Q: What chemical problem does this site on the Ead/Ea22-like family protein from Enterobacteriaceae pose?

A: A binder has to cover a long, helical surface where greasy side chains lie among polar and charged ones. Burying the former is favorable, but taking water away from the latter has a cost unless they find new partners. The complexes here are computer models, so every outcome drawn from them is a prediction and nothing is measured.

Q: The target sequence is: MSRRKKKPAYNPRTLAKKELRDSVKSVYKLLVIFEEQMKILAERIDKEREVLEALEEPEYKAFAIKALDEAKAAFVGLMAEGKEKLGAKLIEIDKVATNAKTMLENNSWASVKDEFSVESMNVTTLETEAVWLGKDIQGAAIEILSLYNGRADFVKRAMHQGHTFAEAYELLQQAEAAVKQPDTEVVTEV

The starting minibinder, 63 residues long, is: MSEKEIEKLSLEELLELKKEVIRKVGFSSMAEAIELVSKLDMLIFERLLEKHSPKGKKKKKKR

A model of the two together, with the target as the first chain:
Amino acid sequence: MSRRKKKPAYNPRTLAKKELRDSVKSVYKLLVIFEEQMKILAERIDKEREVLEALEEPEYKAFAIKALDEAKAAFVGLMAEGKEKLGAKLIEIDKVATNAKTMLENNSWASVKDEFSVESMNVTTLETEAVWLGKDIQGAAIEILSLYNGRADFVKRAMHQGHTFAEAYELLQQAEAAVKQPDTEVVTEV
Amino acid sequence: MSEKEIEKLSLEELLELKKEVIRKVGFSSMAEAIELVSKLDMLIFERLLEKHSPKGKKKKKKR
């Protein structure tokens, strides 16, 4: 039985190969987690729609279903975009990493270490780009779904305070119009 | 931060908290982030109405 775990020698080729594999695996894991989370959220949207279908108040029900259907359409588009873009990143990082690994396998370490360092940096750059892409898609998904919830909850809260649906919806429209005017104090006079 | 503390935040504080929550989200915590940002969006709407009201409505967000 080998005791390879106790070998003290540094092996830059073995470490270099491990770093390539780890970067590719990181992007693969990112795509897997992305798909799992988007599926969970899609299921929650469908369950929310079932809850809305059971509502008895027709005006709020119609508003909320329309808003949720619009949010779902945007979310589905985002899922497709994310799968395509993260999938493309995975293909790209795998290709670059494979080429870098072939470089290591076909040459002595002394002859390729500088060129390999460049390729290793390219792999790390692709991994970083995939992480940022994932964060952008996450943020967009949160904004889509939280905006639906925030609009629905605002209207519900106003109605619980005694407003009719029409009054509550008008207040929402006024609030949404104000979002486009973060501050009216900007004045430039010539 | 508790829900009661969030209810007391100004418009500017709510907007900044929303940015921080979205920036810090991990994939495994998206559902929790959505729930929090949902509350922030609702409160932002309330603060915007208060700010742009001709009458300067006070305490409307508490009622």

How do they meet?

A: Mostly through the binder's third helix and the loop before it. Edits are always to the binder, and each round is compared with the template, the best design so far.

Q: The first round makes F27->L, M30->D, I34->L and L43->I. What do the old residues touch?

A: F27, in the loop, lies against target L30, I33, F34, G134 and Q138. In the third helix, M30 meets target M38, L41 and Q138, I34 meets target L41, I142 and L145, and L43 grazes target R157. The variant comes out far behind in the prediction, with no reliable placement on the target. Putting aspartate in a greasy spot may be costly, but no edit is tested alone.

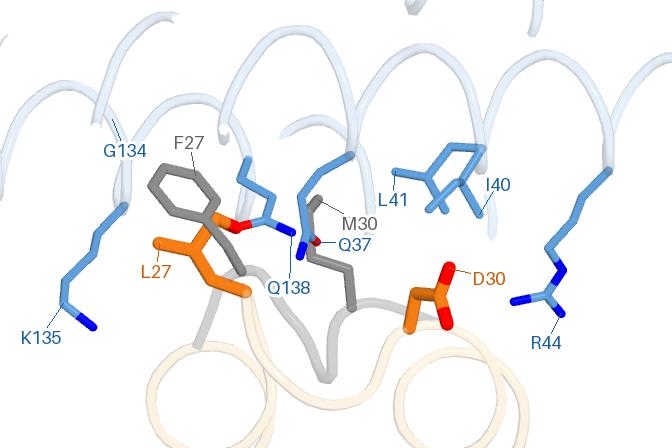
F27->L and M30->D near target Q37, L41, G134 and Q138, with old side chains gray, new ones orange and target residues blue. Here and below, any dashes link polar atoms that lie close in one sampled model; the description keeps to bonds found in a majority of the models.

Q: What about K59->R, in the binder's tail?

A: K59 has no lasting contact with the target, and the prediction comes out level. Arginine keeps the charge and finds no partner either.

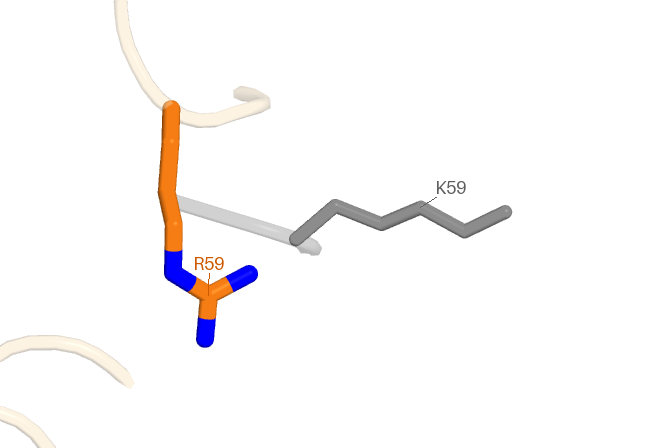
K59->R, with the old binder laid onto the new pose and no target residue near enough to draw.

Q: And K24->E, reversing a charge in the second helix?

A: K24 also stays clear of the target. Again the designs are about even in the prediction. The glutamate makes no steady contact, though nearby F27 trades target I33 and F34 for V131 and K135, and binder V25 loses target I142. The starting design remains the template.

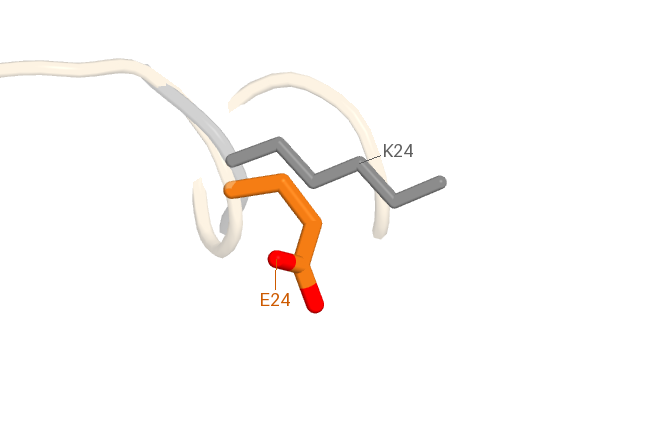
K24->E, with no target residue close enough to show.

Q: How does L48->I fare?

A: L48, late in the third helix, rests on target A178 and V179. The edit comes out ahead in the prediction and joins the template. Isoleucine keeps both neighbors and adds target A175. It branches closer to the backbone, which may fit this surface of small nonpolar side chains more closely.

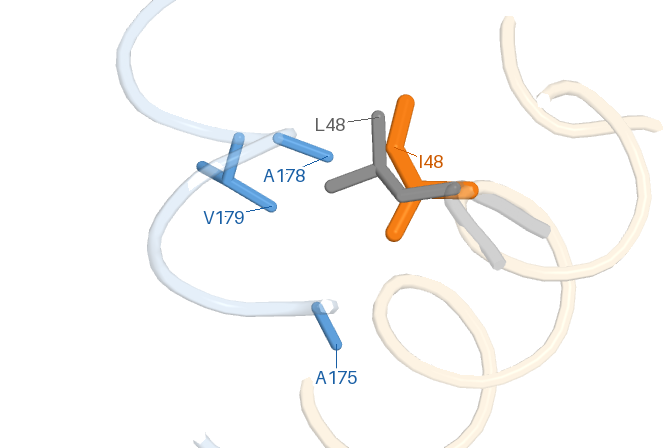
L48->I beside target A175, A178 and V179.

Q: Next come I22->L, S28->W, I34->T and E35->K. What happens?

A: I22, in the second helix, touches target G139 and E143, and I34 sits on target L41, I142 and L145. S28 and E35 just brush target Q37 and R44, respectively. The prediction puts this set far behind. L22 shifts to target I142, W28 only skims the surface, K35 has no steady partner, and T34 keeps only target L145. Binder K39 also ends up near the like charge of target R157. Lost nonpolar packing at 34 is a plausible cause, though not an isolated one.

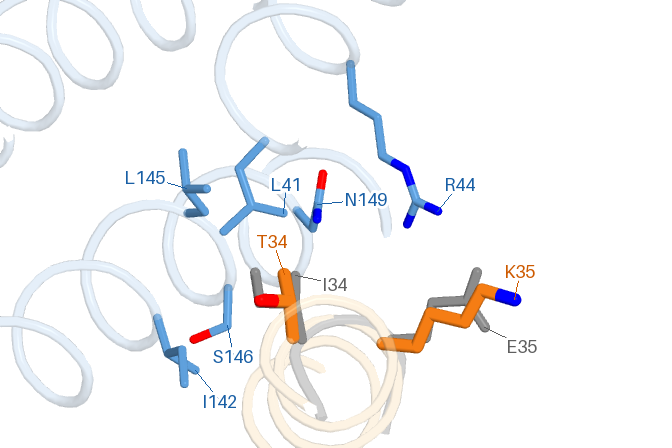
I34->T and E35->K near target L41, R44, I142 and L145.

Q: What does E46->Q do?

A: E46, in the third helix, leans on target F154 and forms a salt bridge with target R157. The result is a tie in the prediction, so glutamate stays. Q46 keeps F154, but its salt bridge goes, as does the one from binder E7 to R157. These charge pairs seem to add little, perhaps because water competes for them.

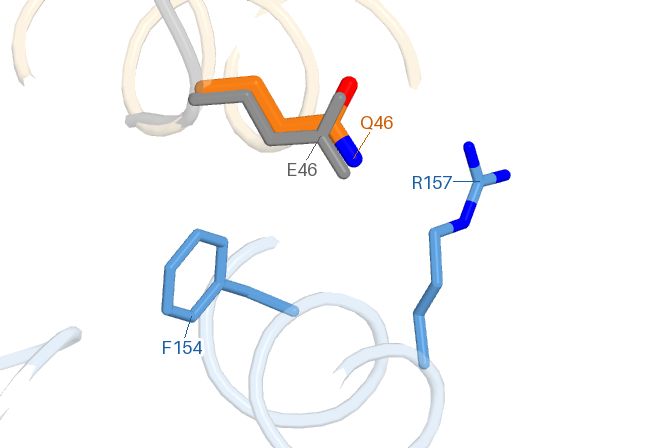
E46->Q beside target F154 and R157.

Q: How about E7->L, G26->L, S28->T and V37->Y together?

A: E7, in the first helix, pairs with target R157. In the loop, G26 grazes target Q138 and S28 grazes target Q37, while V37 in the third helix nestles against target I142 and S146. This variant falls far behind in the prediction and has no dependable pose. Tyrosine may crowd the valine's space, or the loop may need glycine's flexibility, but the effects cannot be separated.

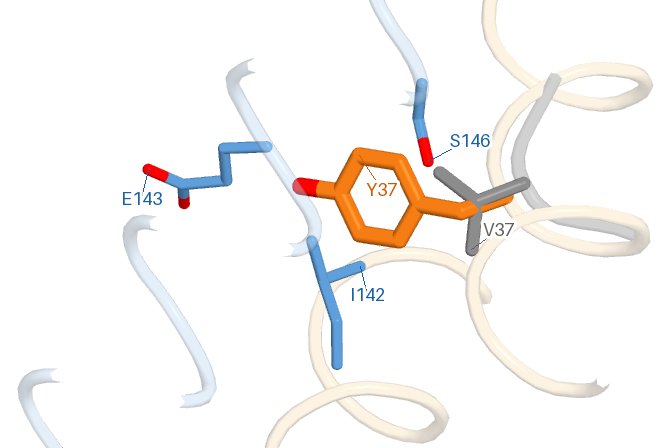
V37->Y near target I142, E143 and S146.

Q: And E7->P, A33->E, L43->D and E46->V?

A: E7 and E46 both pair with target R157, and E46 also touches target F154. A33, in the third helix, lightly meets target I142, and L43 brushes R157. The combination lands far behind in the prediction, without a convincing complex. Proline can disrupt a helix and new charges can be costly to bury, so there are several suspects.

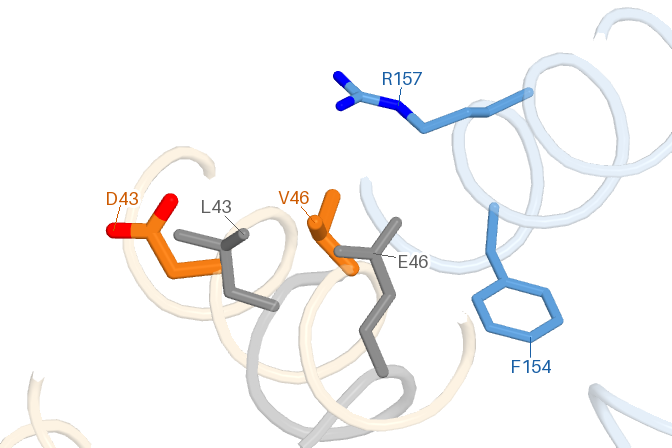
E46->V and L43->D near target F154 and R157.

Q: What follows from E7->Q, F27->Q, E46->S and L49->A?

A: Besides the glutamates facing target R157, this replaces F27 in its nonpolar patch and L49, which lies against target F154, L171, Q174 and A175. In the prediction it comes out far behind. Q27 hydrogen-bonds through backbone with target Q37 but loses target L30, F34 and G134, and A49 retains only F154. Q7 loses its partner and S46 hardly reaches F154. Since losing the salt bridges was tolerated earlier, thinner packing at both ends is the likelier explanation.

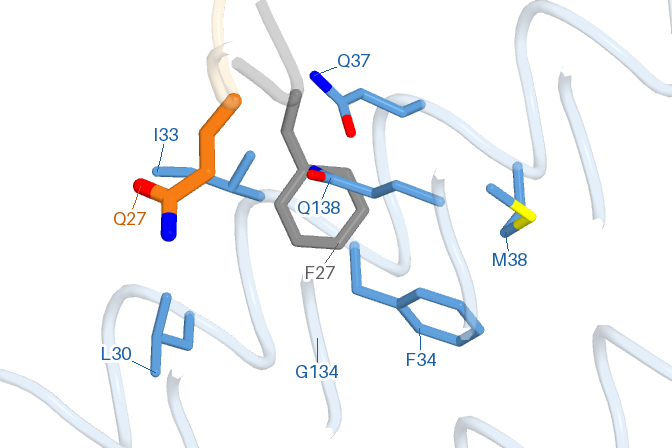
F27->Q among target L30, I33, F34, Q37 and Q138.

Q: What does A33->E do alone?

A: The alanine makes only slight contact with target I142. This single edit comes out far behind in the prediction. Glutamate still just grazes I142, and binder G26 gains a backbone hydrogen bond with target Q138, so the contacts don't explain the drop. A charge beside a greasy residue may be hard to keep hydrated. The edit could also account for the earlier result that included it.

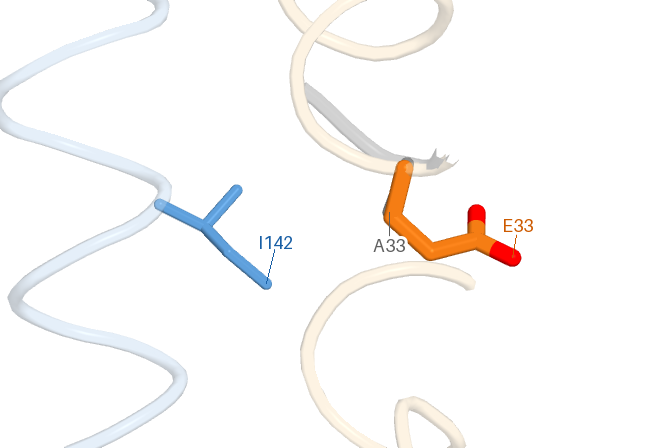
A33->E beside target I142.

Q: And L49->Y alone?

A: L49, late in the third helix, fits among target F154, L171, Q174 and A175. The prediction leaves the variant far behind. Tyrosine holds on to F154 and L171 but loses Q174 and A175, as alanine did. The spot seems to suit leucine's size and shape, with a rigid ring fitting poorly.

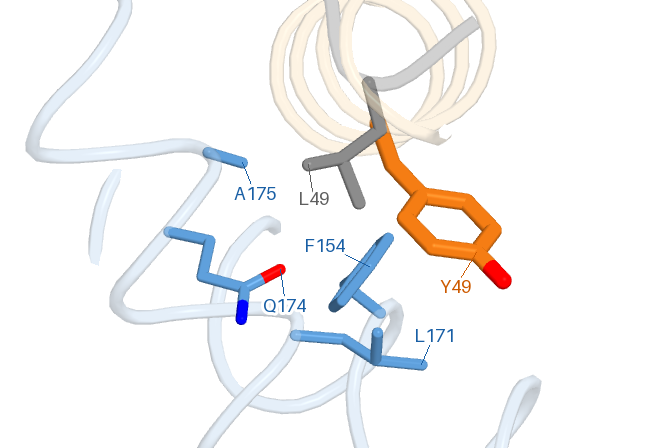
L49->Y among target F154, L171, Q174 and A175.

Q: How does F27->Y compare?

A: F27 covers target L30, I33, F34, G134 and Q138, with a backbone hydrogen bond to Q138. The two come out even in the prediction, and phenylalanine stays. Tyrosine gives up L30 and that bond, but touches target Q37 and hydrogen-bonds to the backbone of G134. Keeping an aromatic ring probably preserves most of the packing.

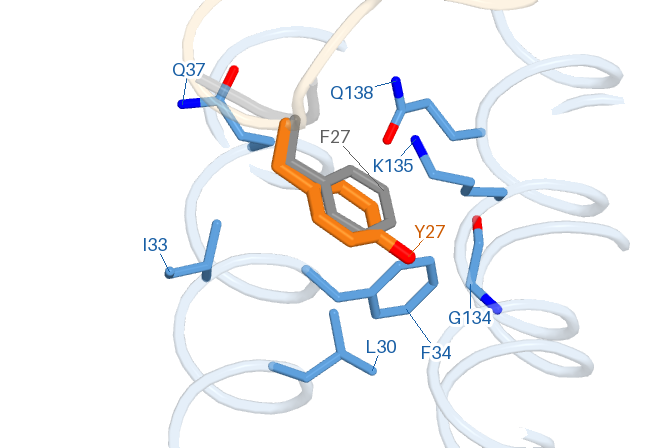
F27->Y among target L30, I33, F34, Q37, G134 and Q138.

Q: What about I22->H, M30->H, S38->N and F45->W?

A: I22 touches target G139 and E143, and M30 touches target M38, L41 and Q138. In the third helix, S38 meets target S146 and hydrogen-bonds to target N149, while F45 is enclosed by target L147, G150, R151, F154, L172, A175, E176 and V179. The set ends up far behind in the prediction, and its pose is uncertain. Tryptophan may overfill that pocket, though the other edits could matter as much.

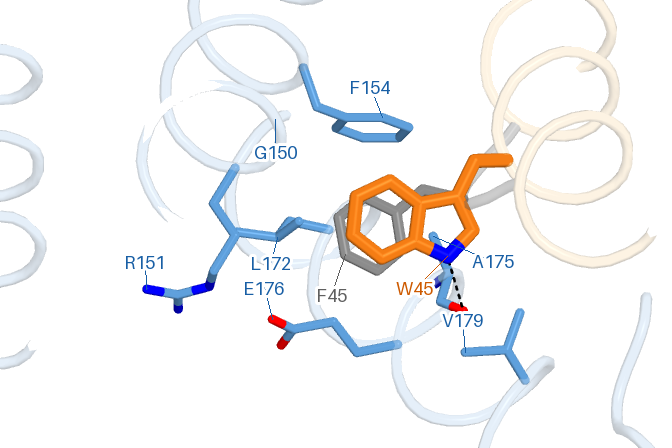
F45->W among target G150, R151, F154, L172, A175 and V179.

Q: What happens with S38->G?

A: This removes the side chain that rests on target S146 and bonds to N149. It comes out ahead in the prediction and is carried forward. Glycine only brushes target S146, N149 and G150, and binder D41 loses a hydrogen bond to the backbone of target L147. The contacts don't explain the gain. Possibly the helices settle together more easily with no side chain here.

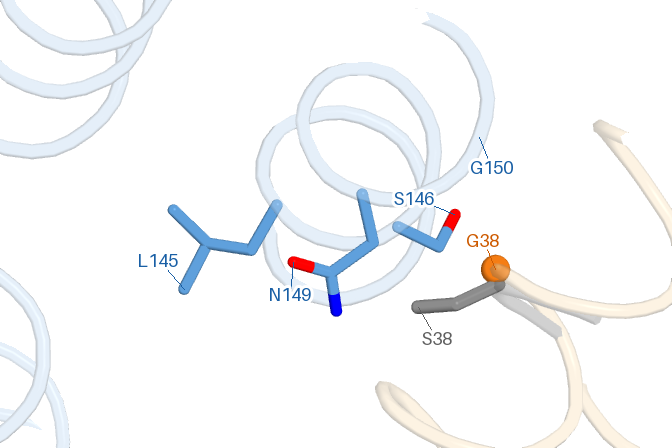
S38->G near target L145, S146, N149 and G150.

Q: And H52->N?

A: H52, at the end of the third helix, skims target A178. The prediction is essentially unchanged. Asparagine makes the same light contact, so the ring seems to contribute little.

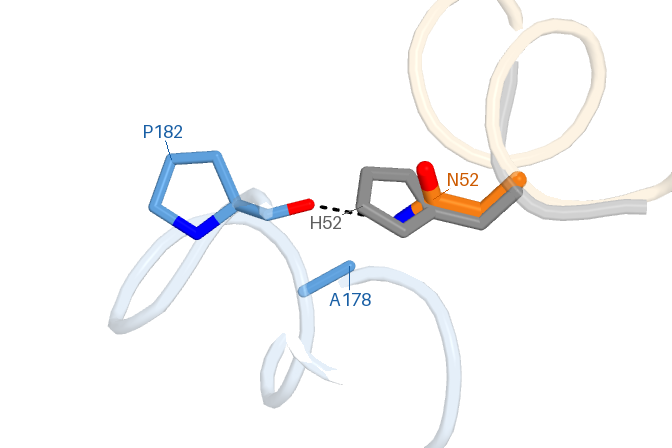
H52->N near target A178 and P182.

Q: What of the longer amide, H52->Q?

A: Against the same histidine grazing target A178, it too comes out level in the prediction. Glutamine brushes target Q174 as well, but this edge position seems indifferent among these polar residues. The template keeps histidine.

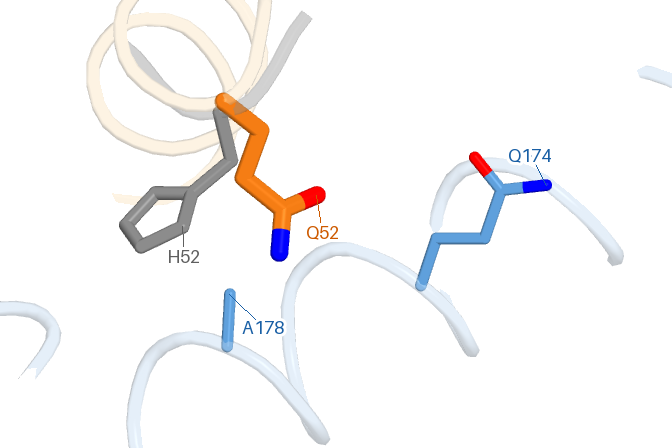
H52->Q near target Q174 and A178.

Q: How do V21->T, V25->A, K39->L and D41->N fare together?

A: V21 and K39 have no steady target contact. V25, in the loop, touches target Q138 and I142 and makes a backbone hydrogen bond with Q138. D41, in the third helix, hydrogen-bonds to target S146. This group comes out ahead in the prediction and becomes the template.

T21 and L39 stay clear of the target, A25 keeps only the backbone bond, and N41 bonds to both the side chain and backbone of S146. Binder M30 gains target A141 and A33 settles onto target I142, while F45 loses target L147 and E46 stops packing on target R157. A neutral amide that can donate hydrogen bonds may suit position 41, but no single edit can take the credit.

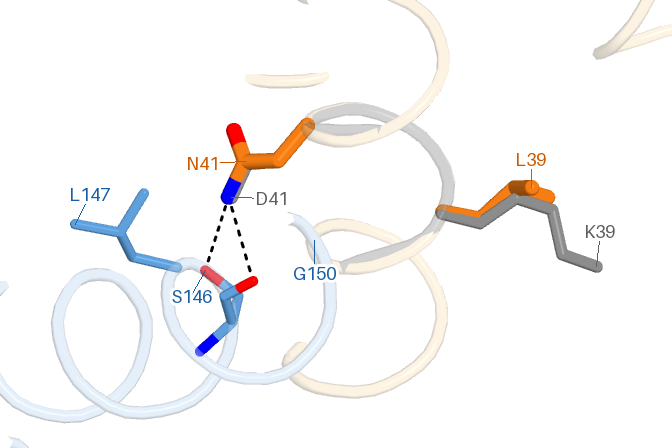
D41->N and K39->L near target S146, L147 and G150.

Q: Which design is best overall?

A: The one carrying V21->T, V25->A, S38->G, K39->L, D41->N and L48->I. It comes out far ahead of the start in the prediction, with a confidently modelled interface. Its sequence is: MSEKEIEKLSLEELLELKKETIRKAGFSSMAEAIELVGLLNMLIFERILEKHSPKGKKKKKKR

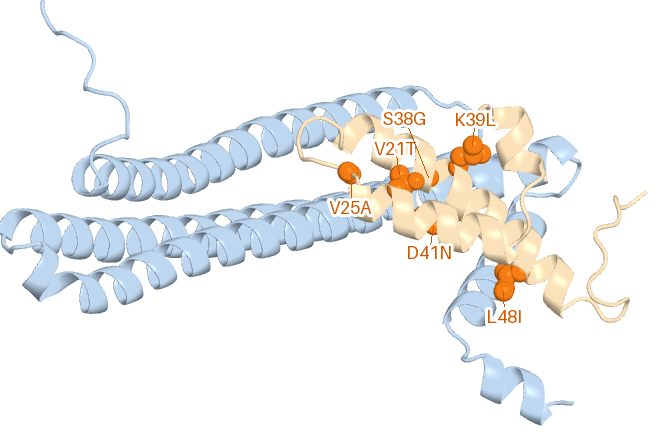
The whole final complex, with the target pale blue, the binder pale orange and side chains that differ from the start as orange spheres.

Q: So what does this target want from a binder?

A: The predictions favor nonpolar side chains of well-matched shape along the interface. At one end, that means an aromatic ring at binder 27 against target I33 and F34, followed by M30, I34 and V37 along target M38, L41, I142 and L145. At the other, binder M42 and F45 cover target G150 and F154, isoleucine at 48 meets target A175, A178 and V179, and leucine at 49 reaches target L171. Binder M30, I34, V37 and F45 change only in groups and M42 is never changed, so their exact needs are less certain.

In between, the predictions favor alanine at binder 33 and glycine at 38, and the best design has asparagine at 41 bonding to target S146. The salt bridges to target R157 look dispensable, and binder 24, 52 and 59 tolerate the swaps tried. The clearest things to avoid are glutamate at 33 and tyrosine at 49, along with stripping several nonpolar contacts at once.